# Swaps in a nanobody against a molybdopterin synthase subunit

The target was the molybdopterin synthase sulfur carrier subunit from Actinomycetes.

Target sequence: MAKVTVRYWAAAKAAAGTAEEPYEAVTLADALDAVRERHPGELTRVLRRCSFLVDSDPVGTRAHETVRLADGGTVEVLPPFAGG

Starting nanobody, numbered sequentially rather than by an antibody scheme: QVQLVESGGGLVQAGGSLRLSCAASGRIGDNTALAWFRRAPGKEREFVAAIFVADGSTYYTDSVKGRFTISRDHAKNTVSLQMNSLRPEDTAVYYCAALTIDLETGALKASWGQGTRVTVSA

In silico complex, binder last:
């Protein structure tokens, strides 16, 4: 398992109620499952439309279960940019 | 893709100000956020500030809120970071970024500048 910081932008930050949170997970999929479990309401809905950077690199279209996390790494959670 | 060139870094005393600029070349559409990240010695790159192209809304990390201002000059295709009341902990290499959502796939793409060094002395 890796210890990572999940950081929330814009609407994701508002939905999470905090700018960042620590998690322990093996993959991005595992980390996002943990985020949804901790935040079952609005953040879970917002996450459906979010994009992600892992260690500042875009995840793109890769399946989240294939994206492994590094200890001390980061996950940036970016909601859609349109619709200010 | 978008190419980004930062400028304006340097050495400044604590309490001072610097203005960073980032010149963007290439197409910047409403599907882009322009941002500044920084990497302090021995630390990971962290988010500093962003401005969304579509509506001009801005977001800041808590440690710089009220001291830093991100702004965009549409005519010159530049984004700037005005840094006031600088502290030694603001010392870092500052990177300009263009974060674009591909309209066809929905995938996020990032373009990064090479960075500009800011040193804040006590």
């Amino acid at each position: 398992m890796a210890k990572v910081t999940v950081r929330y932008w814009a609407a994701a930050k508002a939905a999470a109620g905090t700018a960042e949170e620590p998690y322990e997970a093996v993959t991005l999929a595992d980390a996002l499952d943990a985020v949804r479990e901790r935040h079952p309401g609005e953040l879970t809905r917002v996450l459906r439309r979010c994009s992600f950077l892992v260690d500042s690199d875009p995840v793109g279209t890769r399946a989240h279960e294939t994206v492994r996390l590094a200890d001390g790494g980061t996950v940036e959670v970016l909601p859609p940019f349109a619709g200010g | 893709q978008v190419q980004l060139v930062e400028s304006g870094g340097g050495l400044v005393q604590a309490g001072g100000s610097l203005r960073l600029s980032c010149a963007a070349s290439g197409r910047i559409g409403d599907n882009t956020a322009l941002a500044w990240f920084r990497r302090a010695p021995g630390k990971e790159r962290e988010f500093v500030a962003a401005i969304f192209v579509a509506d001009g809304s801005t977001y800041y990390t808590d440690s710089v809120k009220g001291r830093f201002t991100i702004s965009r000059d549409h005519a010159k295709n530049t984004v700037s970071l005005q840094m006031n009341s600088l502290r030694p902990e603001d010392t870092a290499v500052y990177y300009c970024a263009a974060l674009t959502i591909d309209l066809e796939t929905g995938a996020l793409k990032a373009s990064w500048g090479q960075g500009t060094r800011v040193t804040v002395s006590a």

All structures and binding outcomes were computed predictions, not measurements.

## A107T

The predicted affinity for A107T came back essentially flat. Alanine at this CDR3 position lay against target G60, and threonine did the same, with no hydrogen bond appearing for its hydroxyl. The starting design remained the baseline.

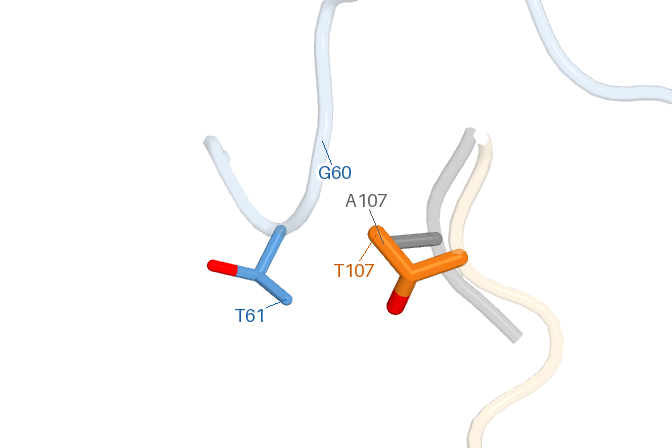
A107T beside target G60 and T61, with the old side chain gray, the new one orange and target residues blue. Here and below, any dashes link polar atoms that lie close in one sampled model; the text follows the consensus of the predictions, so the two can differ.

## Y59D

The outcome of Y59D for predicted engagement of the target was an improvement. The CDR2 tyrosine had simply rested on target A10. Aspartate made a hydrogen bond to that residue's backbone and a salt bridge with target K13. A short carboxylate probably suited a spot offering both a backbone partner and a positive charge. This mutant became the baseline.

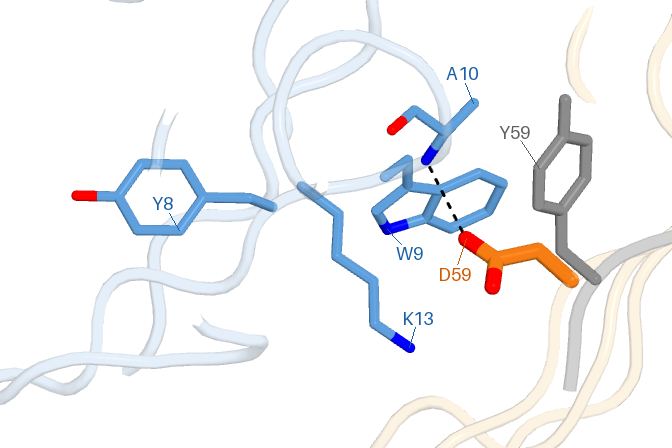
Y59D with target Y8, W9, A10 and K13.

## L103S

The call for L103S was that predicted binding went up. Neither leucine nor serine at this CDR3 position touched the target consistently, so the contacts did not explain the gain. A small polar residue may have suited the loop better. The swap was carried forward with Y59D.

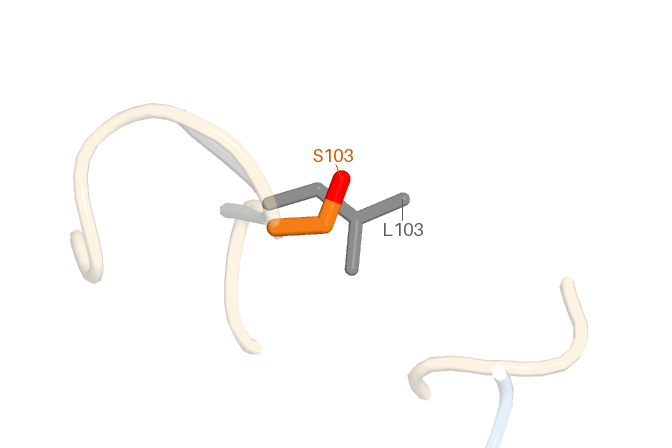
L103S, with the earlier binder laid onto the new pose and no target residue near enough to draw.

## A54W, T100W and A107T

Predicted affinity rose with A54W, T100W and A107T together. In CDR2, A54 had only grazed target A82 and G83, whereas the broad tryptophan ring lay against target F81 and A82. In CDR3, neither T100 nor A107 had a lasting contact in the baseline; W100 now brushed target F81, and T107 met target G60 and T61. Binder N31 also gained a hydrogen bond to the backbone of target A82, while binder F52 traded target F81 for P79.

The added packing plausibly helped, but no single swap could be credited. All three joined the baseline.

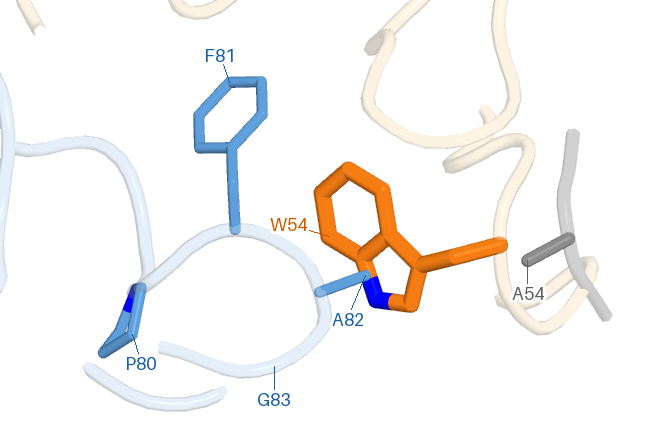
A54W with target P80, F81, A82 and G83.

## A110F

For modelled engagement of the target, A110F was a large loss. The CDR3 alanine had sat against target P58, and the mutant could not be placed on the target with confidence. A space that fitted a methyl group probably had no room for a phenyl ring. Alanine stayed.

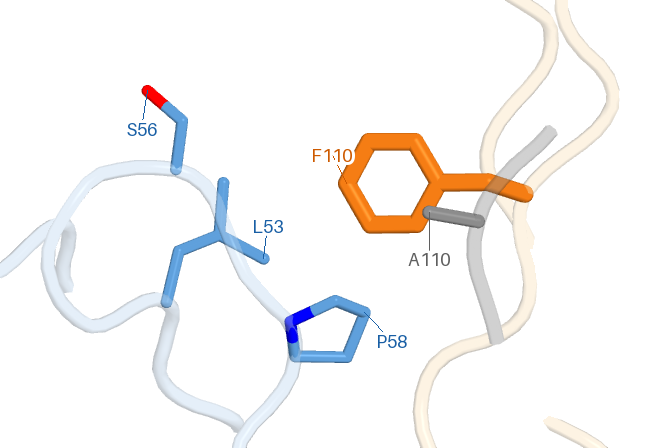
A110F with target L53, S56 and P58.

## F52Y

The call on F52Y was weaker predicted binding. The CDR2 phenylalanine had touched target W9, A10 and P79, and tyrosine lost P79. Hydrogen bonds from binder N31, D59 and Y60 to target A82, A10 and K13, respectively, also disappeared. The extra hydroxyl may have nudged the binder out of register, which would explain why a single atom had such scattered effects. The baseline was unchanged.

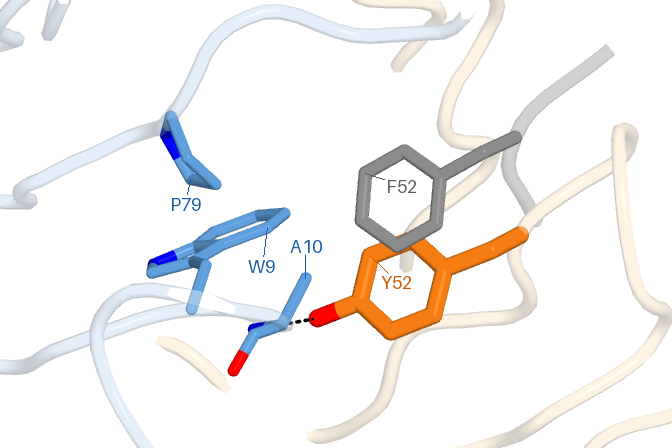
F52Y with target W9, A10 and P79.

## W54F

Predicted affinity fell with W54F. Where the CDR2 tryptophan had covered target F81 and A82, phenylalanine contacted target G83 instead. Binder N31 lost its hydrogen bond to target A82, and binder I101 came off target F81. Being aromatic was apparently not enough here, and the larger ring's reach seemed to matter. Tryptophan was retained.

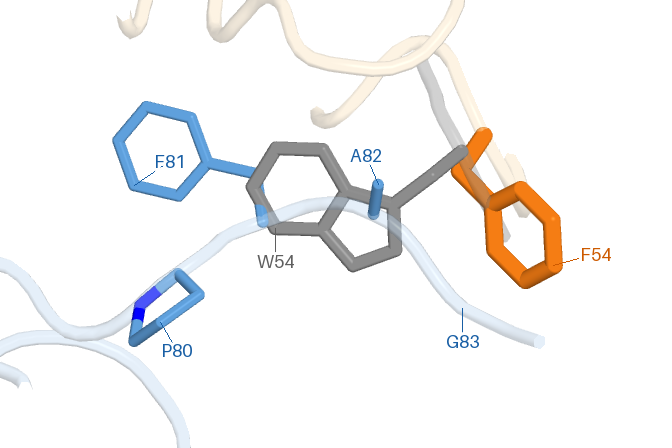
W54F with target P80, F81, A82 and G83.

## N31P

The outcome of N31P was a steep loss of predicted engagement. This CDR1 asparagine had leaned on target F81 and hydrogen-bonded to the backbone of target A82. The mutant yielded no reliable bound structure. Proline's side chain cannot make that bond, and its ring restricts the loop's backbone, so either effect could have been responsible. The swap was dropped.

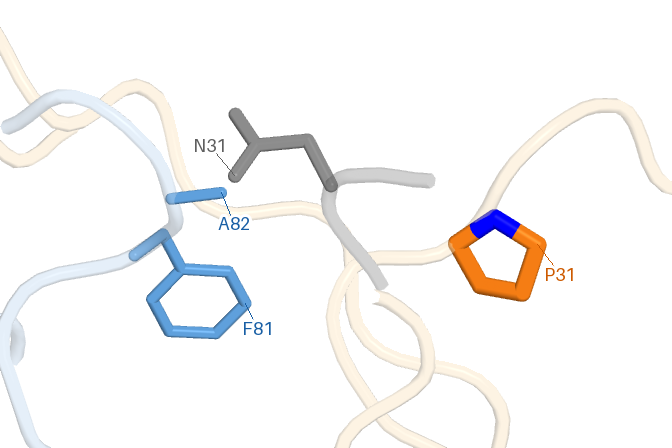
N31P laid onto the earlier design's pose, with target F81 and A82.

## N31D, A35K and F52Y

For N31D, A35K and F52Y, the call was sharply lower predicted binding. The mutant's position on the target was too uncertain to read contacts from. Aspartate lacked the amide donor that N31 had offered the backbone of target A82, and lysine put a long, charged chain where A35 in CDR1 had skimmed target W9. F52Y had already hurt on its own, but the shares of the other swaps were unknown. None was kept.

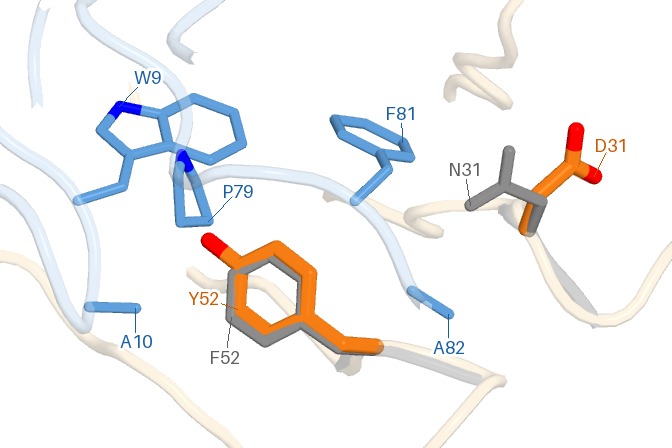
F52Y and N31D laid onto the earlier design's pose, with target W9, A10, P79, F81 and A82.

## T32V, T107L and A110F

Computed affinity dropped steeply with T32V, T107L and A110F. In the baseline, T32 in CDR1 had just reached target F81, T107 had met target G60 and T61, and A110 had sat on target P58. No dependable complex emerged for the mutant. Since A110F alone had done the same, the result said little about its companions. The baseline stood.

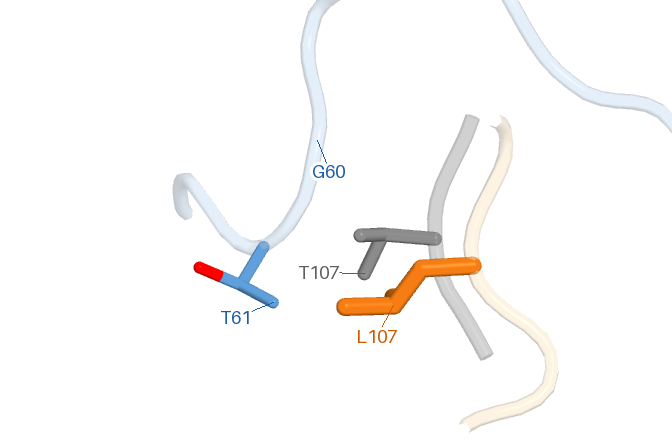
T107L with target G60 and T61.

## D59Y

The outcome of D59Y for predicted engagement was a large loss. The restored tyrosine touched target W9, A10 and K13 and hydrogen-bonded to the backbone of target Y8. However, it gave up aspartate's salt bridge with target K13 and bond to target A10, and the backbone of binder Y60 lost its bond to target K13. Broader packing apparently could not replace that polar network. Aspartate stayed.

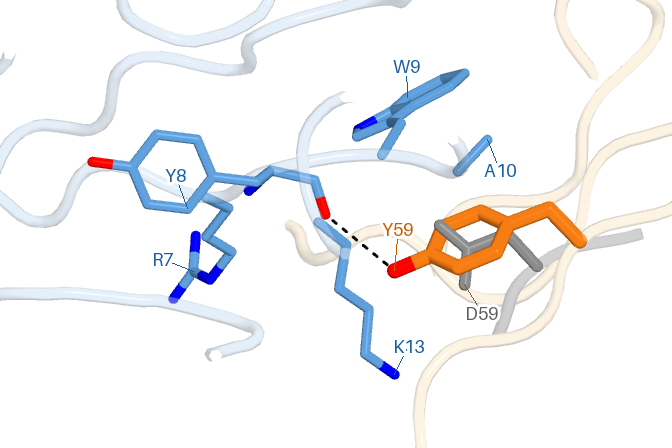
D59Y with target R7, Y8, W9, A10 and K13.

## F52I, D59L and L108Q

The call for F52I, D59L and L108Q was much weaker predicted binding. The mutant had no trustworthy docked arrangement. Its swaps removed the ring lying on target W9, A10 and P79, erased the charge paired with target K13, and put a polar amide where CDR3's L108 had nestled among target S51, L53, P58, L78 and F81. Any of these could have been costly, and all were discarded.

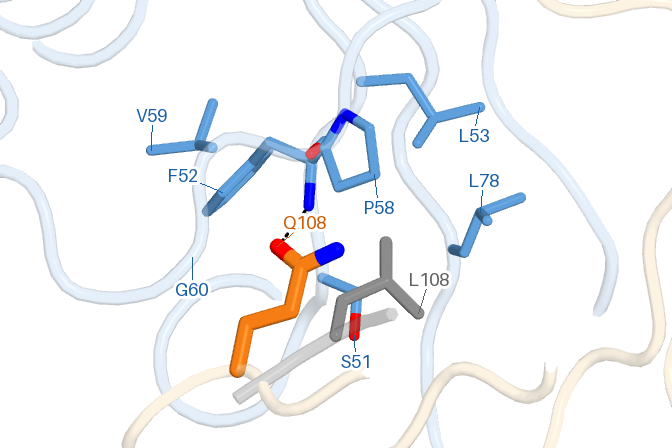
L108Q with target residues including S51, L53, P58 and L78.

## D59L, L99I and T107I

Predicted affinity came back far lower for D59L, L99I and T107I. L59 touched target W9 and K13 but could not make aspartate's polar bonds. In CDR3, I99 kept target W9 while losing target L53 and L78, and I107 kept threonine's partners. A new salt bridge between binder R45 and target D57 did not rescue the mutant. Positions 59 and 99 were the likelier causes, though neither swap was isolated. The baseline held.

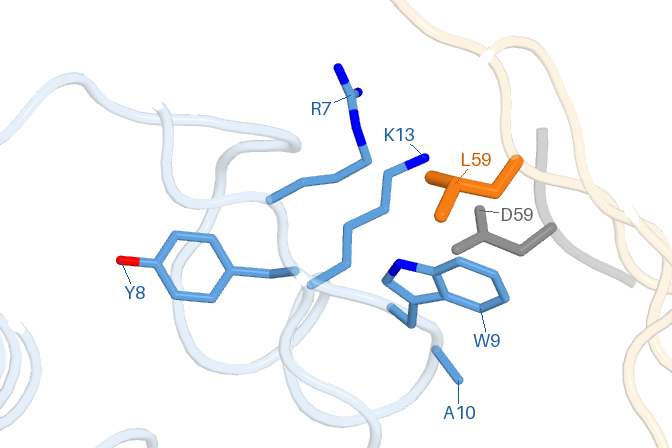
D59L with target R7, Y8, W9, A10 and K13.

## K109V

For predicted engagement, K109V made no appreciable change. Lysine and valine alike only brushed target P58, so this CDR3 side chain probably contributed little, even though both its neighbours sat against the target. The baseline kept lysine.

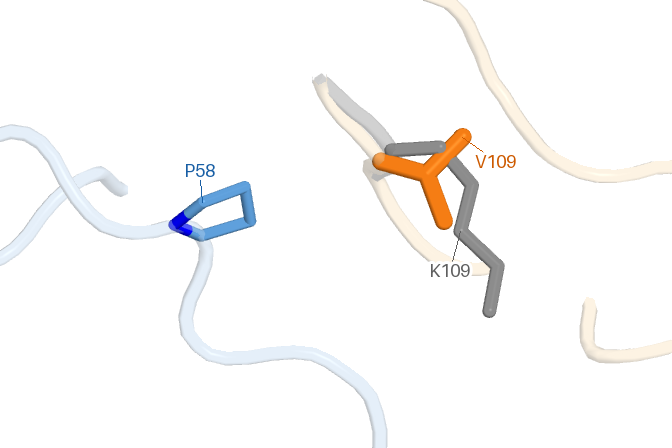
K109V with target P58.

## L108I

The call on L108I was that predicted binding went far down. Isoleucine retained target S51, P58, L78 and F81 but lost target L53. Farther away, binder N31 and D59 lost their hydrogen bonds to the target backbone, although D59 gained a salt bridge with target R7. Isoleucine matches leucine in size but branches closer to the backbone, so shape seemed to matter here as well as hydrophobicity. Leucine stayed.

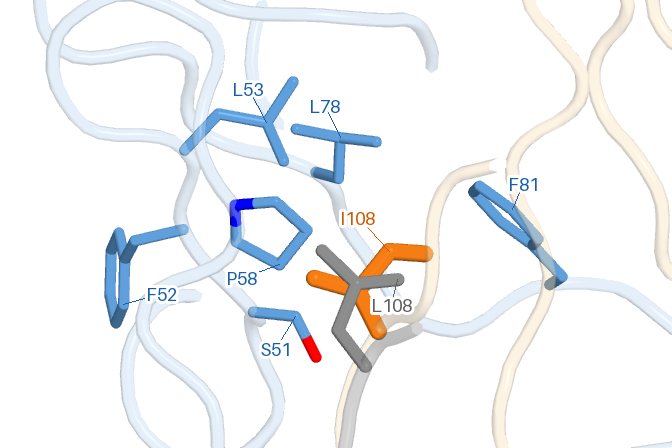
L108I with target S51, F52, L53, P58, L78 and F81.

## N31Y, A50V and F52T

Modelled affinity fell heavily with N31Y, A50V and F52T. No convincing bound arrangement was found. Tyrosine replaced the compact amide bonded to target A82, valine added bulk where A50 in CDR2 had met target W9, and threonine removed the ring spanning target W9, A10 and P79. Crowding and lost packing were both plausible but could not be separated. The swaps were set aside.

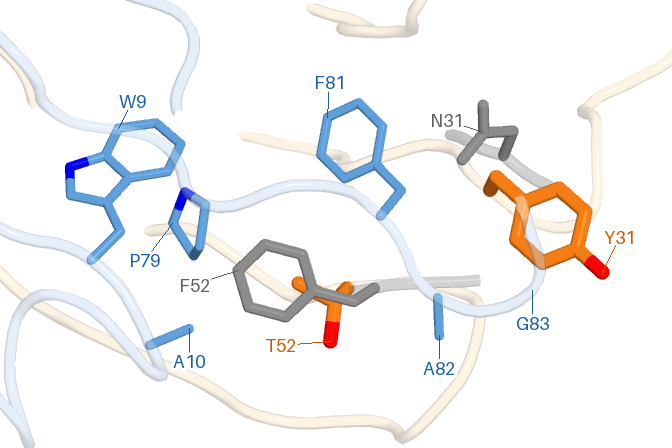
N31Y and F52T with target W9, A10, P79, F81, A82 and G83.

## N31V, T32Y and I101L

The outcome of N31V, T32Y and I101L for expected engagement was a large loss. V31 lost asparagine's hold on target F81 and A82, while L101 in CDR3 touched target F81 as isoleucine had. Y32 reached well beyond threonine's glancing contact, lying against target L78, P79 and F81 and hydrogen-bonding to the P79 backbone.

Meanwhile, binder A33 left target F81, binder F52 left target P79, and binder D59 lost its bond to target A10. The new contacts may have come at the expense of more useful ones. The mutant was not adopted.

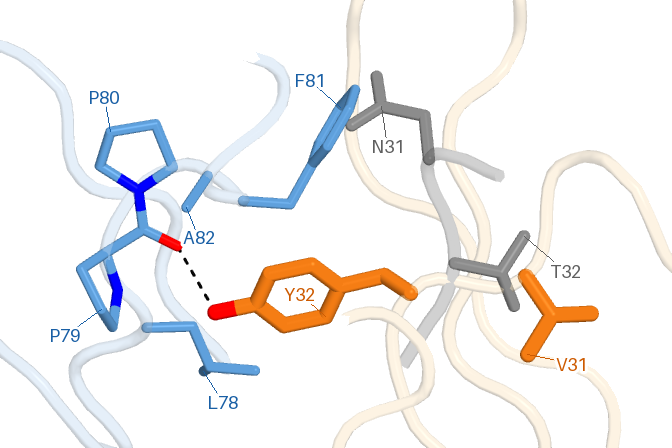
T32Y and N31V with target L78, P79, P80, F81 and A82.

## The resulting design

The best design carried A54W, Y59D, T100W, L103S and A107T. It was predicted to bind far better than the starting nanobody, with moderate confidence in its modelled interface.

Final sequence: QVQLVESGGGLVQAGGSLRLSCAASGRIGDNTALAWFRRAPGKEREFVAAIFVWDGSTDYTDSVKGRFTISRDHAKNTVSLQMNSLRPEDTAVYYCAALWIDSETGTLKASWGQGTRVTVSA

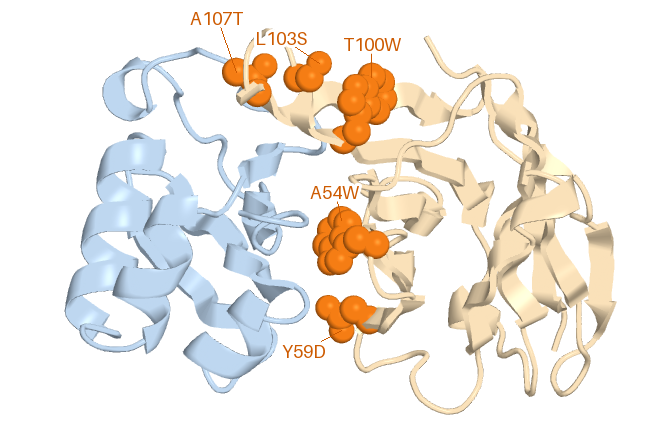
The whole final complex, with the target pale blue, the binder pale orange and side chains that differ from the start as orange spheres.

## What this target wanted from a binder

The predictions favored closely fitted hydrophobic side chains around target W9, L53, L78 and F81. On the binder, that meant leucine rather than isoleucine at 108, phenylalanine rather than tyrosine at 52, and tryptophan rather than phenylalanine at 54. Binder F37, F47, A50 and L99 also gathered around target W9, and binder A33 and I101 met target F81, although none of these was tested alone.

They also favored polar anchors: aspartate at binder position 59 for target K13 and the A10 backbone, and asparagine at 31 for the backbone of target A82. A small residue suited binder position 110, against target P58. Serine was preferred to leucine at 103 without an evident contact, and 109 tolerated valine.

The changes to avoid, by these predictions, were removing the charge at 59, putting proline at 31, adding a bulky ring at 110, and assuming that a similar side chain would serve equally well at 52, 54 or 108.